Side-chain swaps in a nanobody directed at a Chloroflexota protein

The starting design was a 113-residue nanobody (VHH) that could not be placed with confidence anywhere on its target, a pyridoxamine 5'-phosphate oxidase N-terminal domain-containing protein from unclassified Chloroflexota. All structures and effects were computed rather than measured, with each effect obtained by comparing predicted interfaces.

Target sequence, possibly a single domain: MATLTPEQRKLFEDKNLVTVASLGKDGTPRSTAIWVDIDGDDILLNGPMTRAWMQNLKRNPKVALSIYDNKQIYNQVRVLGEVVDITSEGGEAHIDKLSQKYNGRDYPDHRPNEPRHIARVKITKVV

Starting binder sequence: EVQLVESGGGVVQPGGSLRLSCVASRISISFYDFAWYRQTPGNQRDWLATIDDDDAQLYADSVKGRFTVSRDNAKNTVYLQMNSLRPEDTALYYCRDQDFDYWGQGTLVTVSS

The two are predicted to dock like this:
């Protein structure tokens, strides 16, 4: 199990965007920048299952993450990980927590037909 | 500025069919995910279907088997084929770019005897 340094962990705690790399159905790499936080040693991503990148992670749990400090762009880390769980449990509360971190308010667009899911990522390698 | 323009709405009897079109400009549909939503008065927009850039399709349970999302990259157009329409399908239908969150203005579908 790979572990982040306190400085690297802070990148995920602060309001920096993470670039999530996932594999499409044919193995084509895809990337998107999203909000992120961290719980213990696990990285948490949030999205509804109606997003392609969430479907990619459900199909193939291998993920790569890249994040850098908005205030010092060379302060960065890249990790390889594996999605070990995707659940809607707590997903609405979690997107509110992320929205408070990034925008200072609860998430404005909760949709009953499109529930938020938490994808939990275990870090396998710090690159 | 990206624009999405829906068309093809109208009045149809229960059991009927309609095909909605969403024409995109200043964005190539071949690189991004697109989705259809619908909205009834007083309610949030509800997700119906997604087509990703690999032509994979996802559907809400309420429309699975009756609605088909598709696209024609040459025309930069996303479609929603709606079959076996029911009165509860009456709504304003929206096209949405799932990557950059652009919305169209909507096209009205009324299913009425």
């Amino acid at each position: 199990m790979a572990t982040l340094t306190p400085e690297q962990r802070k990148l995920f705690e602060d309001k920096n965007l993470v670039t999530v790399a996932s594999l499409g159905k044919d193995g084509t790499p895809r990337s998107t920048a999203i909000w992120v936080d961290i719980d213990g040693d696990d990285i948490l991503l949030n999205g509804p299952m109606t997003r392609a990148w969430m479907q990619n992670l459900k199909r193939n749990p291998k993920v790569a993450l890249s994040i850098y400090d908005n205030k010092q762009i060379y302060n960065q880390v890249r990790v390889l990980g594996e999605v070990v769980d995707i659940t809607s449990e707590g997903g609405e509360a979690h997107i509110d927590k992320l929205s408070q971190k990034y925008n200072g308010r609860d998430y404005p667009d909760h949709r009953p037909n499109e529930p938020r899911h938490i994808a939990r990522v275990k870090i396998t390698k710090v690159v | 500025e990206v624009q999405l323009v829906e068309s093809g709405g109208g009045v149809v009897q229960p059991g009927g069919s309609l095909r909605l079109s969403c024409v995109a400009s200043r964005i190539s549909i071949s690189f991004y995910d697109f989705a259809w939503y619908r909205q009834t008065p007083g309610n949030q927009r509800d997700w119906l279907a997604t087509i990703d850039d690999d032509d994979a399709q996802l559907y809400a349970d309420s429309v699975k088997g009756r609605f088909t999302v598709s696209r024609d990259n040459a025309k930069n157009t996303v479609y929603l084929q709606m079959n076996s329409l029911r009165p509860e399908d009456t709504a304003l239908y929206y096209c949405r770019d799932q990557d950059f969150d652009y919305w169209g203005q909507g096209t009205l579908v009324t299913v009425s005897s």

Numbering is sequential along each chain and follows no antibody scheme. Each step made swaps in the template, the best binder up to that point.

Step 1 changed aspartate 54 to serine, alanine 56 to phenylalanine and leucine 58 to arginine, all in CDR2, and was predicted to be deleterious. Neither design had a reliable placement, so contacts could not explain the difference. The starting design remained the template.

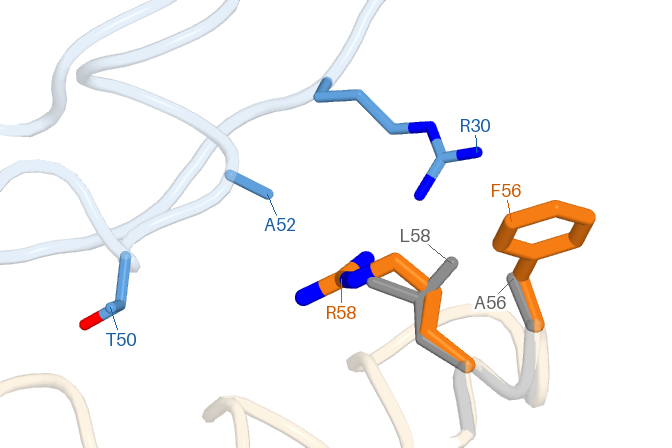
Leucine 58 to arginine and alanine 56 to phenylalanine near target Arg30, Thr50 and Ala52, with the old binder laid onto the new pose (old side chains gray, new ones orange, target blue). These views use one predicted model apiece and draw its polar contacts as dashes; some don't hold up in repeat predictions, and the text doesn't count them.

Step 2 swapped aspartate 33 to glutamate in CDR1 and glutamine 98 to methionine in CDR3, a pair predicted to be highly beneficial. The binder now adopted a well-defined pose. Its Glu33 lay against target Arg51 and Ala52, formed a salt bridge with Arg51 and hydrogen-bonded to the backbone of Ala52 and Trp53. Binder Met98 rested on target Thr50 and Arg51, and its backbone hydrogen-bonded to that arginine. The extra methylene of glutamate may have brought the carboxylate within reach of its partners, although neither swap was tested alone. This variant became the template.

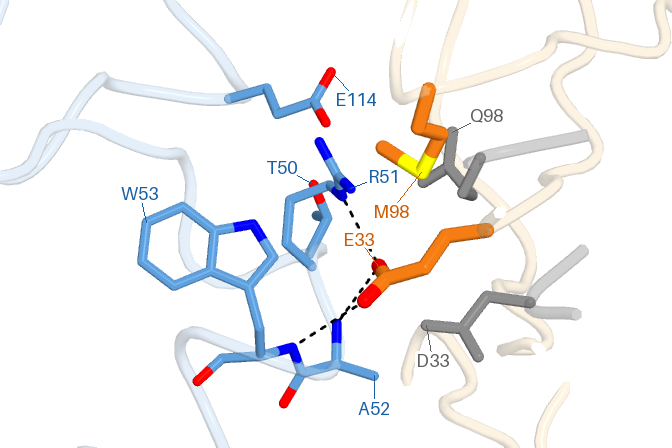
Aspartate 33 to glutamate and glutamine 98 to methionine, with target Thr50, Arg51, Ala52 and Trp53.

In step 3, phenylalanine 34 to leucine in CDR1, aspartate 54 to glycine and methionine 98 to alanine were together predicted to be neutral. Position 34 made no lasting contact in either form, and Gly54 gave up a salt bridge to target Arg30. Ala98 lost target Thr50 but still touched Arg51 and kept the backbone hydrogen bond, which needs no long side chain. Elsewhere, binder Leu58 gained target Ala52, while binder Arg96 and Trp103 parted from target Glu114 and Arg111, respectively. The template was kept.

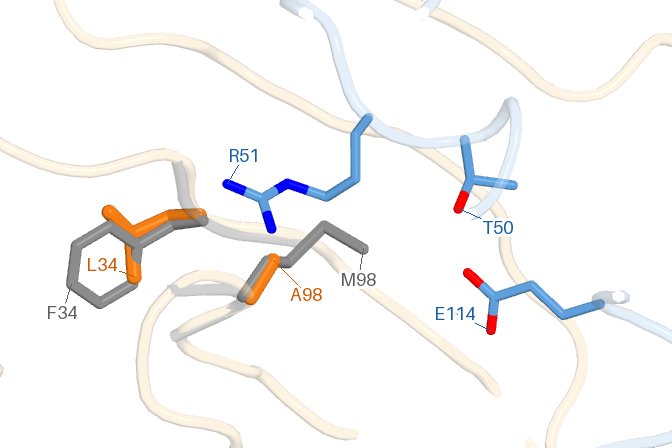
Methionine 98 to alanine and phenylalanine 34 to leucine, with target Thr50, Arg51 and Glu114.

Step 4, aspartate 101 to proline in CDR3, was predicted to be harmful. Asp101 had hydrogen-bonded to target Tyr107 despite lying near the like charge of target Asp109, whereas proline only grazed Asp109. Binder Glu33 also lost its bond to target Trp53, and binder Arg96 its salt bridge to target Glu114. These losses probably outweighed any relief of repulsion, and the swap was dropped.

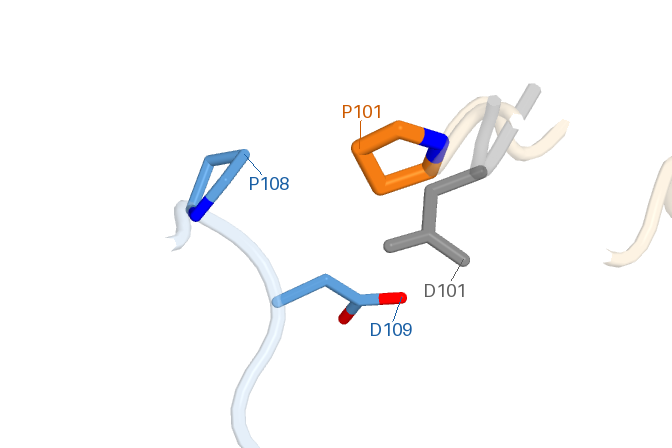
Aspartate 101 to proline beside target Pro108 and Asp109, with the old binder laid onto the new pose.

Changing glutamine 57 to threonine in CDR2, in step 5, was predicted to be deleterious. Neither residue consistently touched the target, so the contacts offered no explanation. The template stayed as it was.

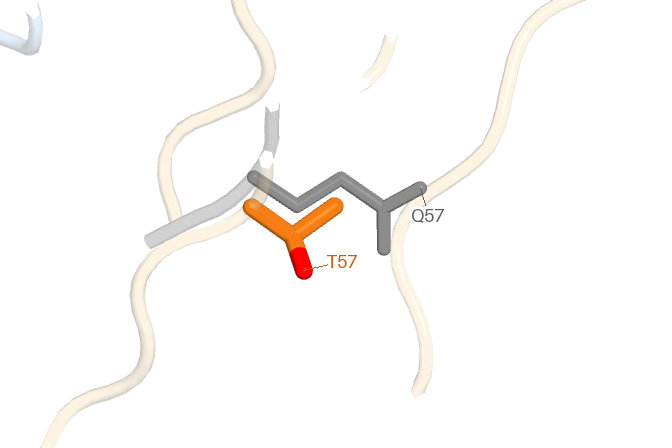
Glutamine 57 to threonine, with no target residue near enough to draw.

Step 6 changed alanine 56 to aspartate and was predicted to be harmful. Alanine had no stable partner, and the aspartate came to rest against target Lys25 without forming a salt bridge. Meanwhile, binder Glu33 lost its hydrogen bond to the backbone of target Trp53, which may have cost more than the new contact returned. The variant was set aside.

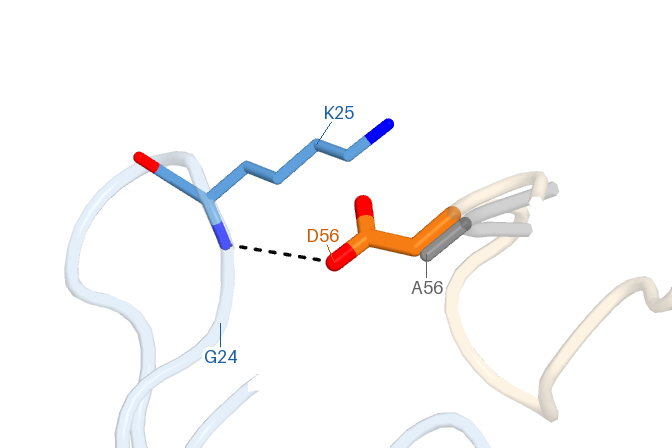
Alanine 56 to aspartate, with target Gly24 and Lys25.

Step 7 combined aspartate 54 to glycine, glutamine 57 to threonine and leucine 58 to isoleucine, and was predicted to be helpful. Removing Asp54 sacrificed a salt bridge with target Arg30 but also took a negative charge away from target Asp26. Leu58 had touched target Thr50 and Gln55, whereas the beta-branched Ile58 settled against Ala52 and Gln55. Thr57 still had no steady partner. Less repulsion or a better nonpolar fit could account for the gain, but no single swap could be credited. All three entered the template.

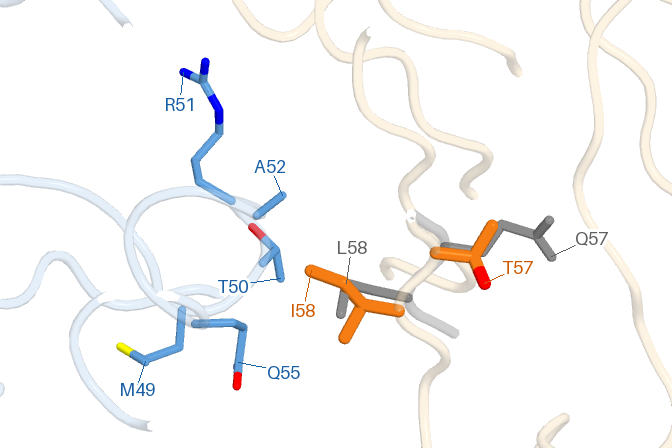
Leucine 58 to isoleucine and glutamine 57 to threonine, with target Thr50, Ala52 and Gln55.

In step 8, arginine 96 to phenylalanine and methionine 98 to isoleucine, both in CDR3, were predicted to be strongly deleterious. Arg96, though close to the positive target Arg111, had formed salt bridges with target Asp109 and Glu114; phenylalanine merely brushed target Arg51 and Arg111. Ile98 still touched Arg51 but lost the backbone hydrogen bond and the contact with target Thr50. Binder Glu33 also lost its salt bridge and packing, suggesting that the disturbance spread across the site. Neither swap was kept.

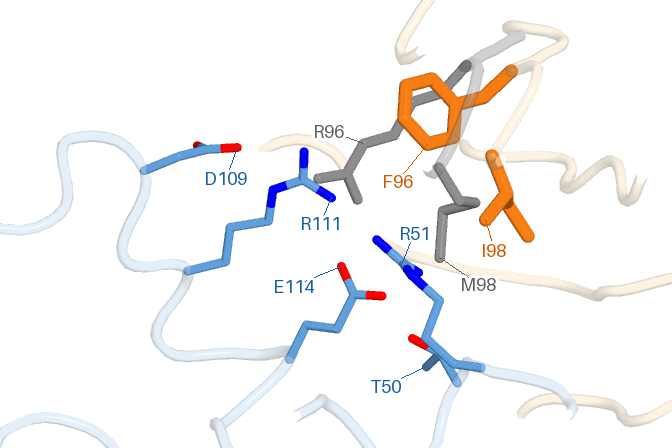
Methionine 98 to isoleucine and arginine 96 to phenylalanine, with target Thr50, Arg51, Asp109, Arg111 and Glu114.

Step 9 swapped aspartate 52 to serine in CDR2, with methionine 98 to tryptophan and aspartate 99 to glutamate in CDR3, and was predicted to be very harmful. In the template, Asp52 and Asp99 had paired with target Arg30 and Arg51, respectively, and Met98 had lain against target Thr50 and Arg51. The variant could not be reliably placed and was discarded. A missing charge or the bulk of tryptophan may have been responsible.

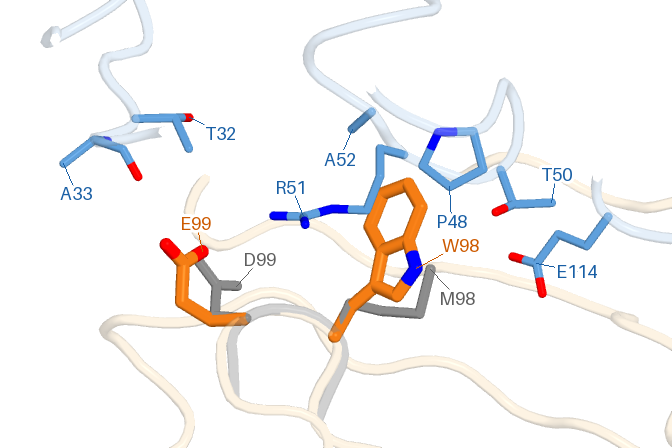
Methionine 98 to tryptophan and aspartate 99 to glutamate near target Thr32, Thr50 and Arg51, with the variant laid onto the template's pose.

Step 10 repeated alanine 56 to aspartate on the current template, where it was predicted to be beneficial. Unlike the alanine, which had no steady contact, Asp56 leaned on target Lys25, hydrogen-bonded to its backbone and formed a salt bridge with target Arg30. The backbone of binder Thr57 gained a hydrogen bond to Lys25, while that of binder Arg45 lost one to target Asn113. The only differences from step 6 were Gly54, Thr57 and Ile58, so the effect depended on these neighbors. One possibility is that removing Asp54 had freed Arg30 to accept another carboxylate. Asp56 joined the template.

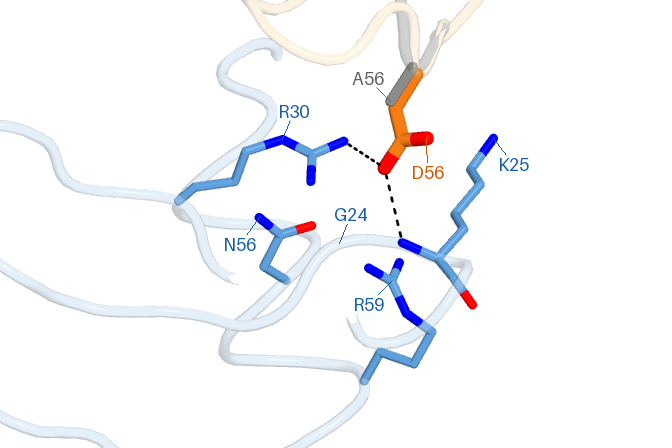
Alanine 56 to aspartate, with target Gly24, Lys25, Arg30, Asn56 and Arg59.

Glutamate 33 to valine, isoleucine 58 to histidine and aspartate 99 to asparagine made up step 11, which was predicted to be severely deleterious. The swaps removed both acids that had paired with target Arg51 and replaced the side chain resting on target Ala52 and Gln55. No dependable pose remained, plausibly because Arg51 had lost its charged partners. The template was retained.

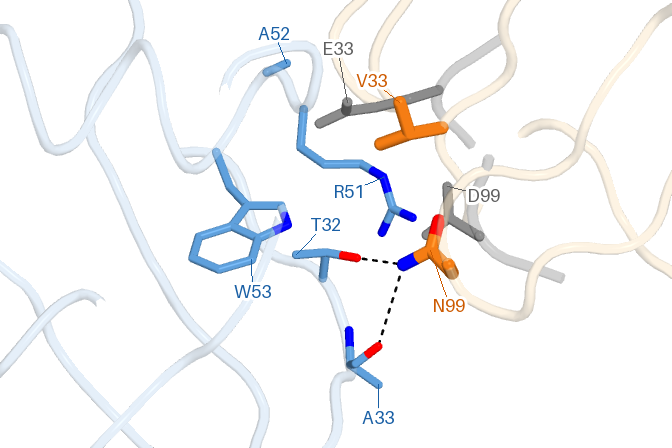
Glutamate 33 to valine and aspartate 99 to asparagine, with target Arg51, Ala52 and Trp53.

Step 12, aspartate 56 to serine with aspartate 99 to glutamate, was predicted to be very harmful. Ser56 offered target Arg30 a hydrogen bond in place of a salt bridge, and both it and binder Thr57 let go of target Lys25. Glu99 preserved the salt bridge to target Arg51, and binder Gln44 gained contact with target Asn113. The visible losses pointed to position 56, although a cost from the longer acid at 99 could not be excluded. Both swaps were dropped.

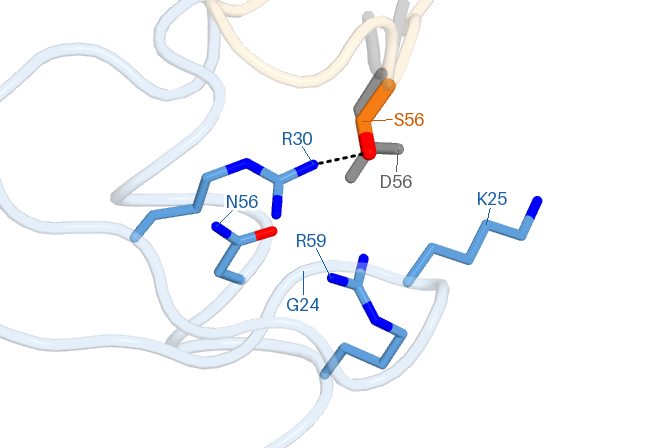
Aspartate 56 to serine, with target Gly24, Lys25 and Arg30.

In step 13, the CDR2 swaps aspartate 52 to glutamate and aspartate 53 to lysine were predicted to be strongly deleterious. Both aspartates had formed salt bridges with target Arg30, and the variant had no trustworthy placement. Lengthening one acid and reversing the charge of the other probably disrupted the cluster around that arginine. The template was unchanged.

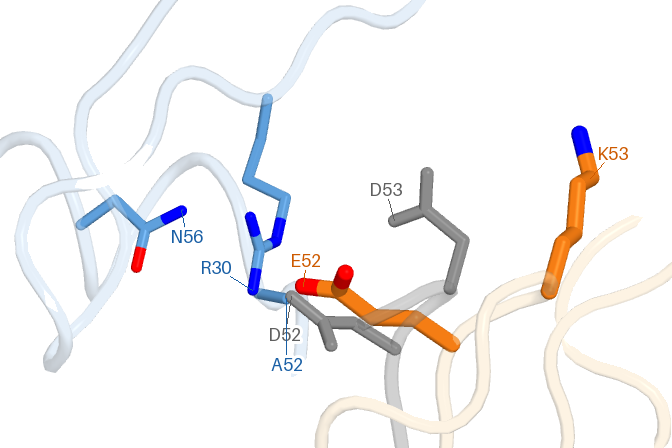
Aspartate 52 to glutamate and aspartate 53 to lysine, with target Arg30, Ala52 and Asn56.

Step 14 changed glutamate 33 to lysine, aspartate 52 to proline and glycine 54 to asparagine, a set predicted to be highly harmful. Gly54 had only skimmed target Arg30, but Glu33 and Asp52 had paired with target Arg51 and Arg30, respectively. Lysine would be expected to repel Arg51, and proline carries no charge and restricts the backbone. The pose became too uncertain to check either explanation, and the variant was discarded.

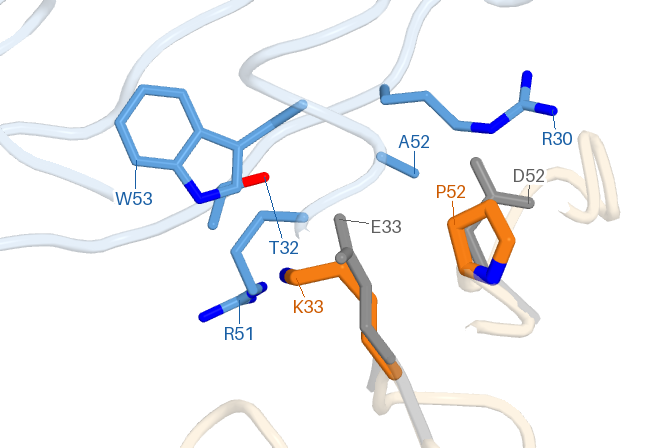
Glutamate 33 to lysine and aspartate 52 to proline near target Arg30, Arg51, Ala52 and Trp53, with the variant laid onto the template's pose.

Step 15 introduced aspartate 52 to glycine, arginine 96 to lysine and aspartate 99 to tyrosine, and was predicted to be deleterious. Lys96 kept the salt bridge to target Asp109. However, binder positions 52 and 53 both lost theirs to target Arg30, with Asp53 making a backbone hydrogen bond instead. Tyr99 exchanged the salt bridge to target Arg51 for packing on target Ala33 and a hydrogen bond to its backbone. New contacts from binder Tyr37 to target Arg111 and from binder Arg45 to target Asn113 apparently did not make up for the lost charge pairs. None of the swaps was adopted.

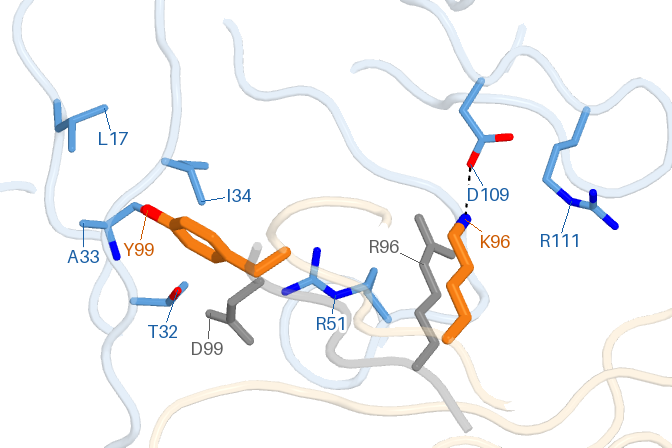
Aspartate 99 to tyrosine and arginine 96 to lysine, with target Ala33, Arg51, Asp109 and Arg111.

Arginine 96 to glycine, made alone in step 16, was predicted to be harmful. Glycine removed the like charge near target Arg111, and binder Tyr37 gained a hydrogen bond to that residue, but the salt bridge to target Asp109 disappeared. The bridge seemed to be worth the nearby repulsion, though glycine may also have loosened the loop. The template kept Arg96.

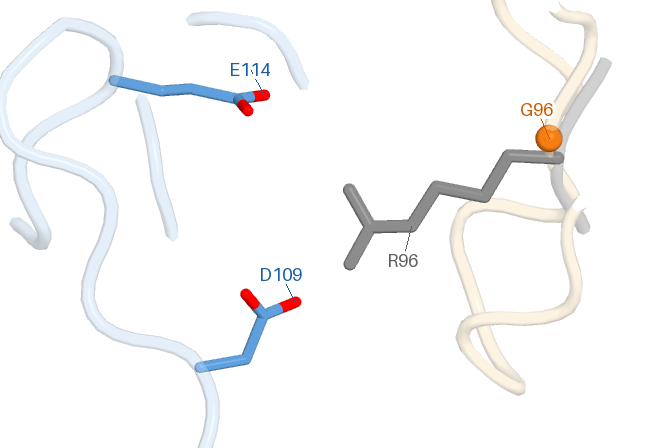
Arginine 96 to glycine, with target Asp109 and Glu114.

Step 17 swapped aspartate 99 to phenylalanine and was predicted to be deleterious. The ring found no stable contact to replace the salt bridge with target Arg51, and binder Met98 slipped off target Thr50. This suggested that an acid suited position 99 better than an aromatic group, and the swap was dropped.

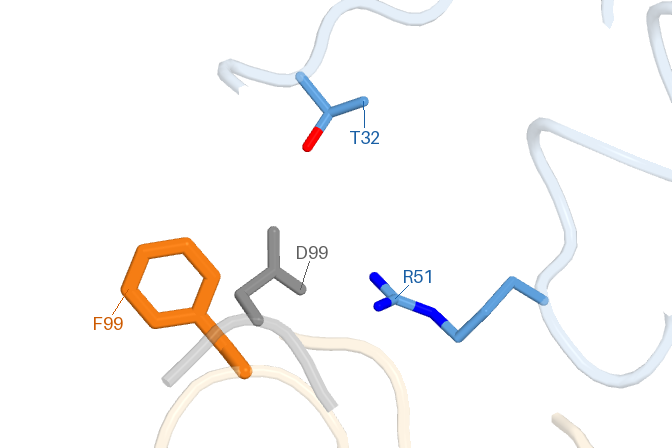
Aspartate 99 to phenylalanine, with target Thr32 and Arg51.

The best design overall was the template from step 10, which differed from the start by Glu33, Gly54, Asp56, Thr57, Ile58 and Met98. Its interface was modelled with confidence and was predicted to be far better than that of the starting design.

Final binder sequence: EVQLVESGGGVVQPGGSLRLSCVASRISISFYEFAWYRQTPGNQRDWLATIDDGDDTIYADSVKGRFTVSRDNAKNTVYLQMNSLRPEDTALYYCRDMDFDYWGQGTLVTVSS

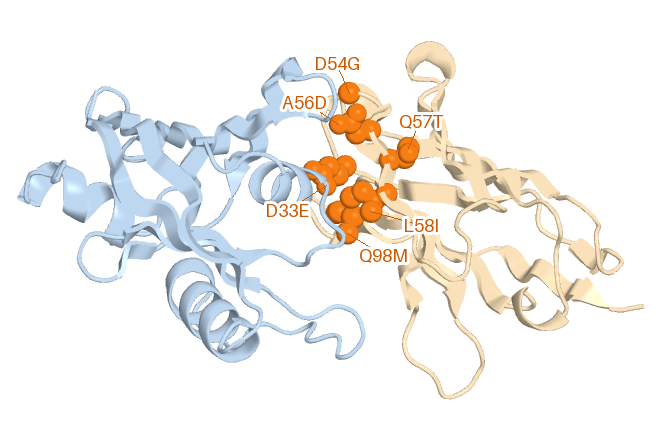
The whole final complex, with the target in pale blue, the binder in pale orange and side chains that differ from the start as orange spheres.

Taken together, the predictions favored a binder that presented acids to two target arginines. Binder Glu33 and Asp99 engaged target Arg51, with Glu33 also reaching the backbone of target Ala52 and Trp53. Binder Asp52, Asp53 and Asp56 surrounded target Arg30, and Asp56 and the Thr57 backbone held target Lys25. Context mattered as well as charge, since Asp56 helped only once Gly54, Thr57 and Ile58 were present. A positive side chain at binder position 96 complemented target Asp109. Nonpolar packing came from binder Ile58 and Met98, although alanine at 98 was tolerated in one combination. The binder framework completed the interface, with Tyr37, Gln44, Arg45, Asp46 and Trp103 along the target loop from Arg111 to Glu114, and Trp47 against target Thr50.

The predictions disfavored proline at binder position 101, glycine at 96 and phenylalanine at 99, each tested alone. The largest predicted losses came from combined swaps that neutralized or reversed an acid at 33, 52, 53 or 56, or that replaced Arg96 and Met98 together.